The starting design is a 77-residue minibinder made of two helices, which lie against an Rrf2 family transcriptional regulator from a Planctomycetota bacterium.

Target sequence: MKIKQATAYALHATMYMVRHMTQLPATVKTIARAESIPSKYLAKIFRQLAGAGLIRAASPRGKGYIFARDPEDISILEIFEAIEGGPLFDDCFMRHCQCGGTPENCGIYSAWREAMSKVTDHLAATNLVTAAWDHLPHRFDELPSNA

Starting binder: SRRRRRLRREARRHMRRARRLQKEADEKRRKVREASRRRAGGDDGDAEERRKAWSEEMQRLARQLVREYRKALRLAQ

The complexes here are models, and every outcome is a prediction drawn from them, never a measurement.

The binder's first helix runs past target Arg19, Met21 and Thr22, where its Gln22 makes hydrogen bonds. Binder Ala25, Met58, Ala62 and Leu65 gather around target Trp133, while the second helix also reaches target Asp134 and the acidic pair Asp70 and Glu72. Below, residues belong to the binder unless marked as the target's, and each mutant is compared with the parent sequence, the best design up to that point.

Q: Arg63, on the second helix, only grazes target Glu72. What does R63N do?

A: It is predicted to be harmless, with no gain, so the parent stays. Asn63 grazes the same glutamate, and Gln59 picks up a hydrogen bond to target Thr130. The positive charge seems to contribute little in this pose.

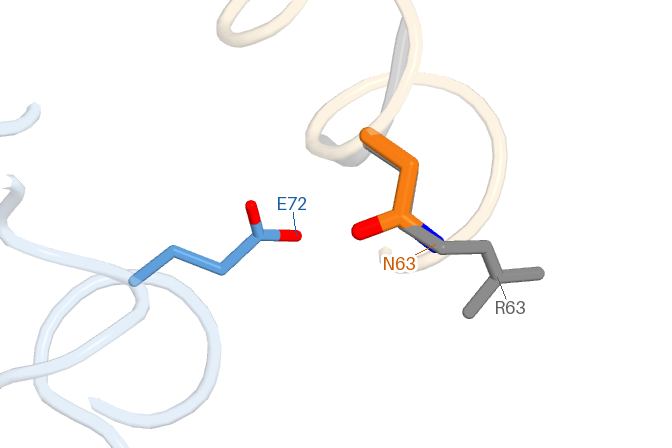
R63N beside target Glu72, with the old side chain gray, the new one orange and target residues blue. These views use one predicted model apiece and draw its polar contacts as dashes; the text goes by what most predictions agree on, which may be fewer bonds.

Q: Ala25 and Leu65 meet target Trp133 from opposite helices. How does A25I+L65E fare?

A: It ranks far worse, and the model cannot place the binder with confidence. Glutamate brings a charge into a nonpolar cluster, and isoleucine adds branched bulk there. Either could be responsible.

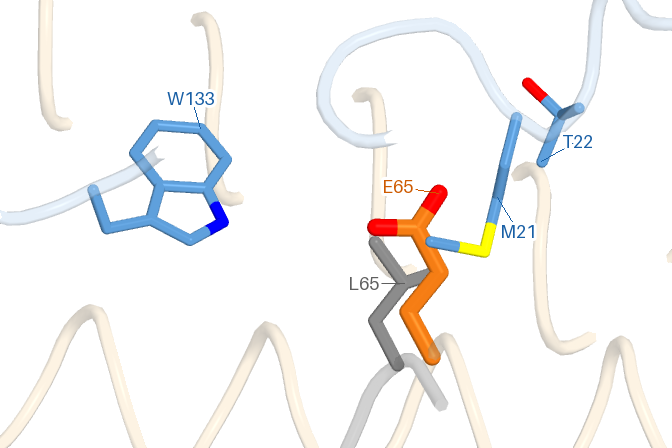
L65E with target Met21, Thr22 and Trp133.

Q: On the first helix, Ala18 brushes target Thr22, and Arg33 brushes target Leu136 and Pro137. What comes of A18L+R33F?

A: Computed binding goes down sharply, with no reliable pose left to inspect. Both substitutions put sizeable hydrophobic groups where contact was slight. One may not fit, but this pair cannot tell us which.

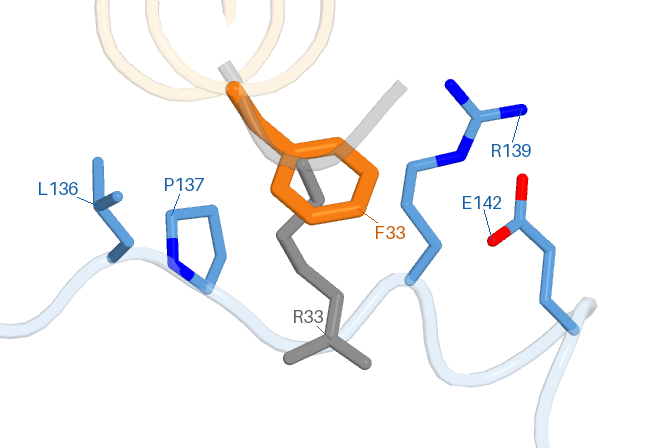
R33F with target Leu136, Pro137, Arg139 and Glu142.

Q: Arg19 rests against target Thr22, Arg29 lies against the like-charged target Arg19, and Arg51 has no lasting partner. What about R19A+R29I+R51N?

A: This mutant underperforms badly in silico and finds no convincing placement. Any relief of repulsion at position 29 is evidently not enough. Lost packing or the removal of three positive charges might be the cause.

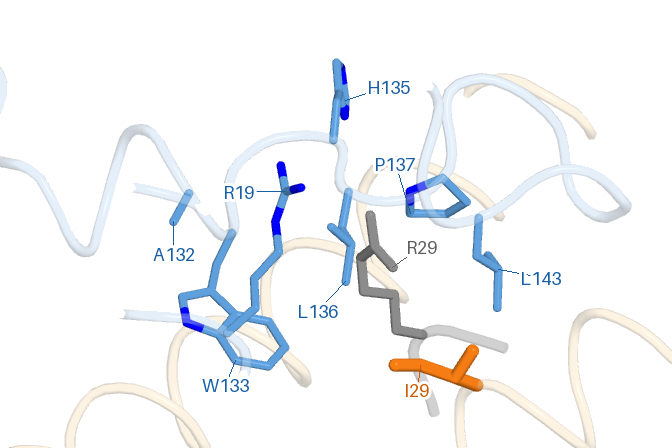
R29I with target Arg19, Trp133, His135 and Leu136.

Q: Take Ala18, at the edge of target Thr22, together with Arg29, beside target Arg19. Where does A18V+R29F rank?

A: Far worse than the parent, and its pose is uncertain. Valine is branched and less suited to a helix than alanine, while phenylalanine is rigid and bulky. Both positions have so far changed only in company, so the blame stays open.

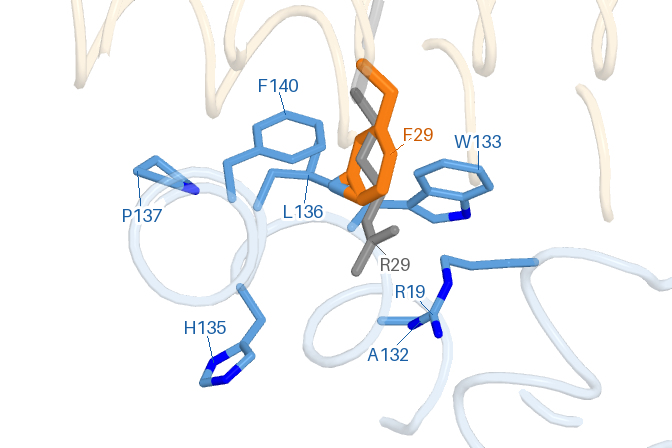
R29F with target Arg19, Trp133, Leu136 and Phe140.

Q: Tyr69, on the second helix, lies against target Met21 and Thr22 and hydrogen-bonds to the methionine's backbone. What happens with Y69S?

A: The ranking is essentially unchanged, and the parent is retained. Ser69 still touches target Met21, but the pose shifts. Gln22 loses several contacts, while Gln59, Arg63 and Val66 settle against target Thr130, Glu72 and Pro71, respectively. These gains may offset the loss of the ring.

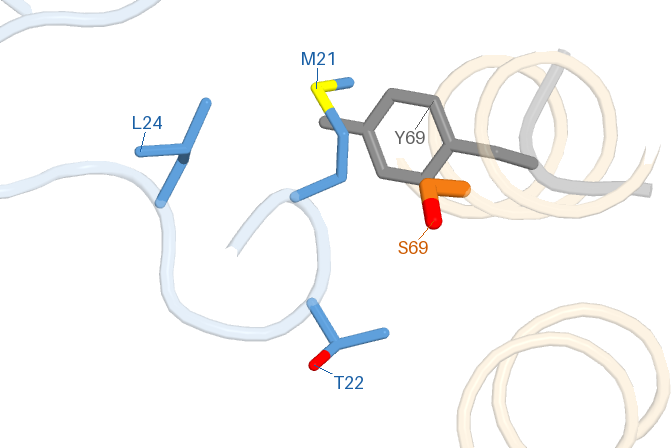
Y69S with target Met21, Thr22 and Leu24.

Q: Ala18 has only a glancing contact with target Thr22. What does A18M do by itself?

A: It is predicted to be very harmful, leaving no trustworthy pose. This time the cause is a single substitution. Even flexible methionine is not accommodated, which suggests there is little room here and that enlarging Ala18 could also explain the earlier leucine and valine mutants.

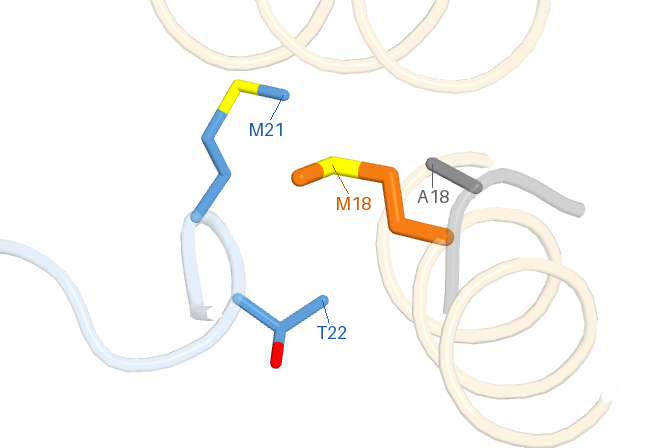
A18M with target Met21 and Thr22.

Q: Trp54, on the second helix, leans on target Asp134 and Leu136. How does W54L compare?

A: It ranks better and becomes the parent sequence. Leu54 has no steady target contact, Val32 leaves target Leu136, and Ser55 loses its hydrogen bond to target Asp134. However, Arg29 now bonds to the backbone of target His135, and Gln59 to that of target Thr130. Removing the large ring plausibly lets the helices seat more favorably, so a residue can touch the target without being an asset.

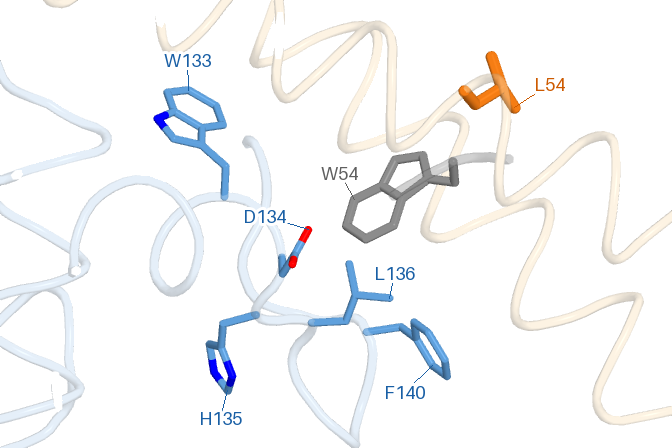
W54L with target Trp133, Asp134, His135 and Leu136.

Q: Arg39 makes no steady target contact, and Arg70 forms a salt bridge with target Asp70. What is the effect of R39A+R70F?

A: Computed binding goes up, and both substitutions are carried forward. Phe70 spreads over target Arg69, Asp70 and Pro71, while Ala39 stays off the interface. The first helix adjusts too, with Arg29 reaching target Leu136 and Met15 leaving target Thr22. A ring covering this loop may be worth more than an exposed salt bridge, though R70F is not tested alone.

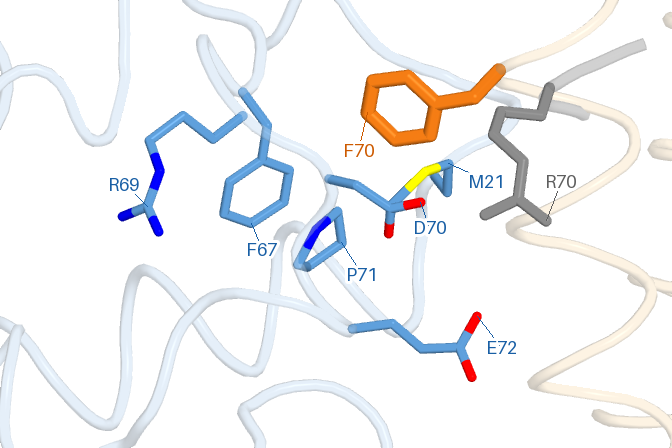
R70F with target Phe67, Arg69, Asp70 and Pro71.

Q: Glu24 and Glu34 have no regular target partners, and Tyr69 now touches just target Met21. What follows from E24Q+E34A+Y69A?

A: The mutant outperforms its parent in silico and replaces it. Ala69 keeps the methionine contact, and Gln24 and Ala34 remain out of contact. Leu65 regains target Trp133, Met15 returns to target Thr22, and Phe70 reaches target Phe67, although Gln22 and Arg29 give up some contacts. A small, helix-friendly residue at 69 may allow a closer fit. Since serine there was neutral in an earlier parent, removing the two negative charges may matter as well.

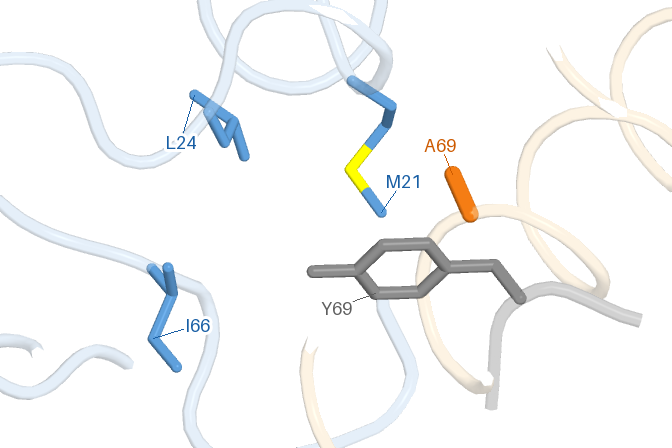
Y69A with target Met21, Leu24 and Ile66.

Q: Arg67 forms a salt bridge with target Glu72, and Ala18 still skims target Thr22. How does A18L+R67Q do?

A: It ranks far worse, with no dependable binding pose. Glutamine cannot make the salt bridge, but crowding at position 18 could account for the result on its own, so we learn little about Arg67.

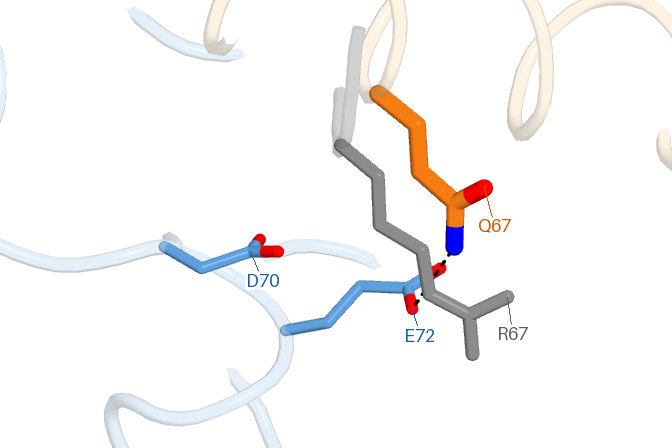
R67Q with target Asp70 and Glu72.

Q: Gln22 bonds to the backbone of target Arg19. Arg29, near that same arginine, touches target Trp133 and bonds to the backbone of target His135, while Arg67 pairs with target Glu72. What does Q22F+R29H+R67K bring?

A: Computed binding holds about level, and the parent stands. Phe22 contacts target Trp133 and Ala147, His29 contacts target Trp133 and Phe140, and Lys67 bridges to both target Asp70 and Glu72. Ring packing seems to make up for the lost hydrogen bonds, while lysine preserves the charge.

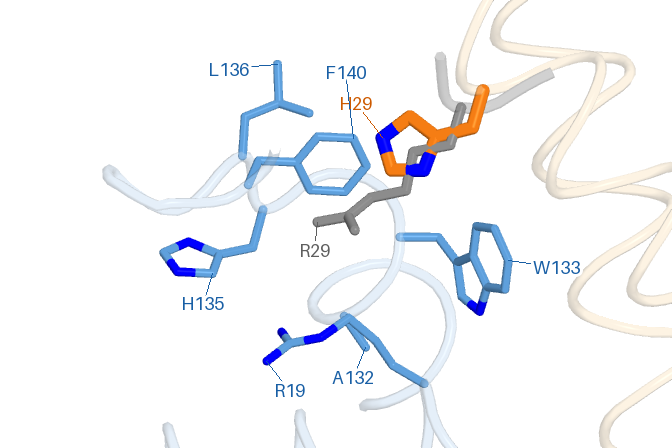
R29H with target Arg19, Trp133, His135 and Phe140.

Q: Gln22 bonds to the backbone of target Arg19, and Gln59 to target Asp134 and the backbone of target Thr130. What about Q22Y+Q59L?

A: The pair is predicted to be harmless but no improvement, so it is set aside. Tyr22 meets target Trp133 and Leu59 rests against target Asp134, while Arg29 loses its backbone bond. Polar contacts appear to be traded for packing of similar value.

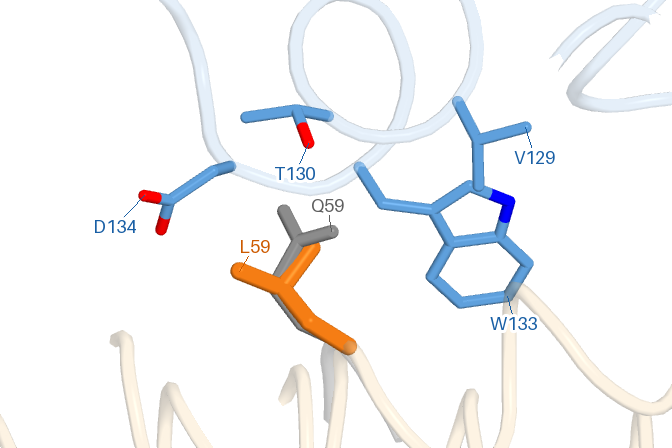
Q59L with target Thr130, Trp133 and Asp134.

Q: Val66 sits among target Met21, Pro71 and Val129, and Ala18 lies just by target Thr22. How does A18Q+V66Y turn out?

A: It underperforms by a wide margin in silico, and no pose is credible. Tyrosine may overfill the valine's nonpolar niche. Yet glutamine also enlarges position 18, and every mutant that does so, polar or not, has fared this badly.

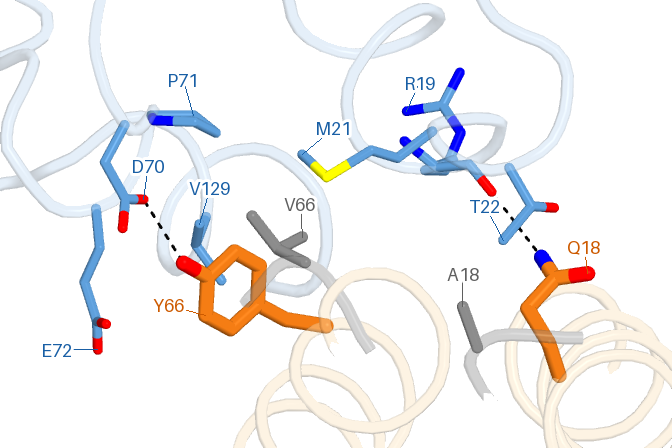
V66Y and A18Q with target Met21, Thr22, Pro71 and Val129.

Q: Arg19 touches target Thr22, Ala62 faces target Trp133, and Arg63 now has a salt bridge with target Glu72. What happens with R19Y+A62H+R63L?

A: Computed binding goes down steeply, and the binder shifts. Tyr19 bonds to the backbone of target Thr22, and Leu63 touches target Glu72 without the charge pairing. His62 still meets target Trp133, but Ala25 loses it, and Gln22 loses its backbone bond. Histidine may wedge the first helix away from the tryptophan, though the other substitutions could contribute.

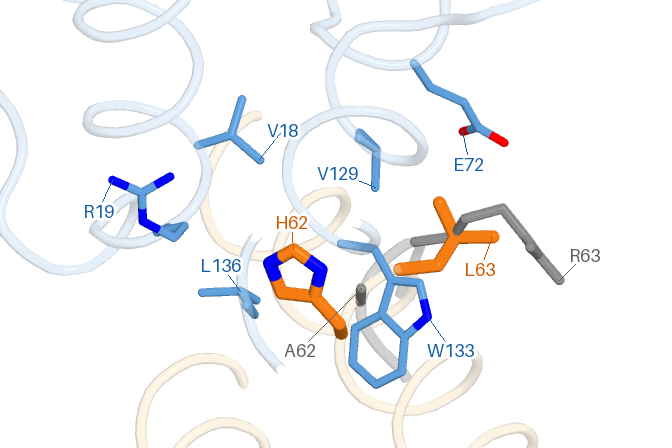
A62H and R63L with target Glu72, Val129 and Trp133.

Q: Asp26 just reaches target Trp133, Arg29 engages target Trp133 and His135, and Gln59 bonds to target Thr130 and Asp134. Where does D26L+R29H+Q59F land?

A: About even with the parent, which is kept. Leu26 contacts target Trp133 and Phe140, His29 touches target Leu136, and Phe59 covers target Thr130, Trp133 and Asp134. The rim around the tryptophan apparently has room for nonpolar groups, but their packing may only repay the hydrogen bonds surrendered.

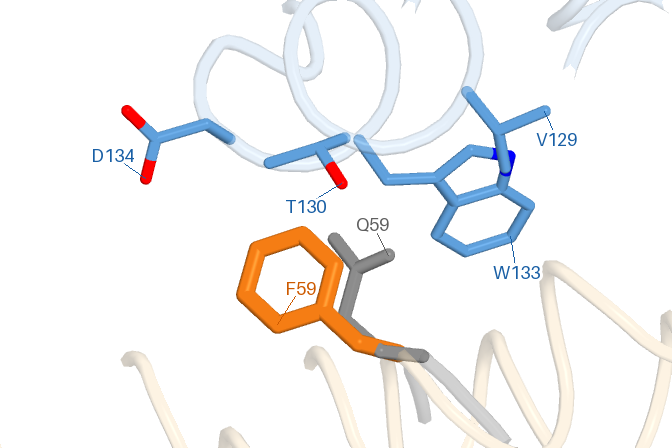
Q59F with target Thr130, Trp133 and Asp134.

Q: Arg63 pairs with target Glu72, and Leu73, farther along the second helix, nestles against target Leu24 and Ile66. What does R63P+L73G do?

A: It ranks worse. Pro63 only skirts target Glu72 and Val129, and Gly73 has no steady contact, although Gln22 regains a hydrogen bond to target Thr22. A salt bridge and a hydrophobic contact vanish together, and both new residues tend to destabilize helices, so several causes are plausible.

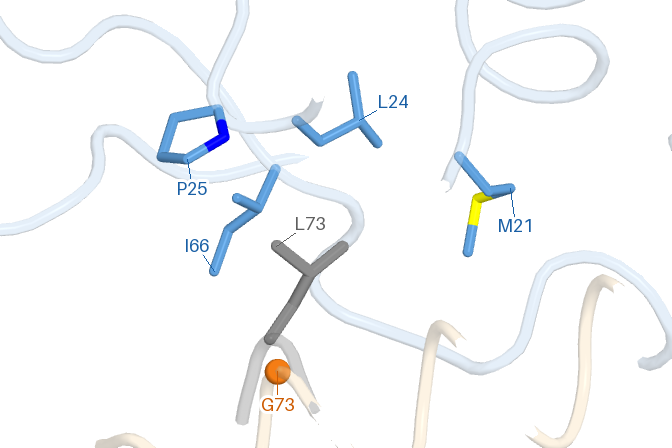
L73G with target Met21, Leu24, Pro25 and Ile66.

Q: Arg33 lies against target Leu136 and Pro137, Ala62 against target Trp133, and Ala69 against target Met21. How does R33N+A62Y+A69L fare?

A: It is predicted to be strongly harmful, and the binder's position becomes uncertain. Tyrosine at 62 is a likely suspect, echoing the histidine mutant. Position 69 once held tyrosine, so size alone is a weaker argument against leucine there. The shorter Asn33 may also play a part.

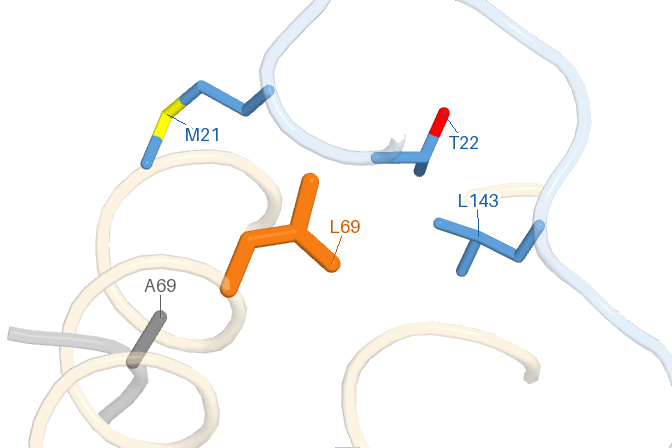
A69L with target Met21, Thr22 and Leu143.

The best design overall carries E24Q+E34A+R39A+W54L+Y69A+R70F. It ranks far better than the start, and its interface is predicted with confidence.

Final binder: SRRRRRLRREARRHMRRARRLQKQADEKRRKVRAASRRAAGGDDGDAEERRKALSEEMQRLARQLVREAFKALRLAQ

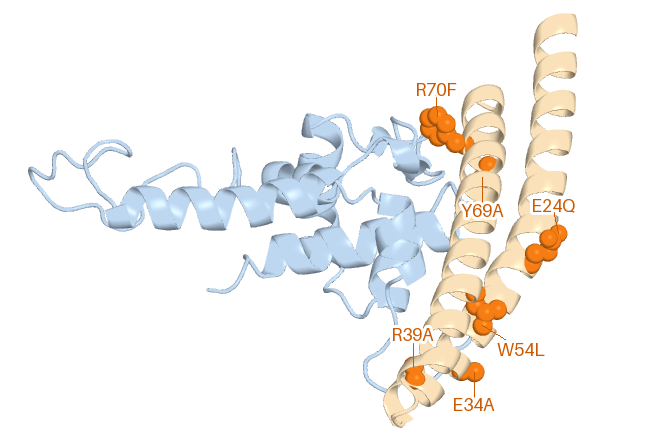
The final complex, with the target pale blue, the binder pale orange and side chains that differ from the start as orange spheres.

What does this target want from a binder? The predictions favor a close nonpolar fit around target Trp133, supplied by Ala25, Met58, Ala62 and Leu65. Along the second helix they favor Val66 among target Met21, Pro71 and Val129, a small residue at 69, an aromatic ring at 70 over the target loop from Phe67 to Asp70, and Leu73 against target Leu24 and Ile66. Positive side chains at 63 and 67 complement target Glu72, though their individual worth is unproven. Positions 22, 29 and 59 are more flexible, accepting hydrogen-bonding side chains or certain rings with little predicted difference. At 54, leucine is preferred to tryptophan.

The clearest thing to avoid is anything larger than alanine at 18. Rings at 62 or 66, a charge at 65, and proline or glycine in the second helix also look unfavorable, although that evidence comes only from combined substitutions.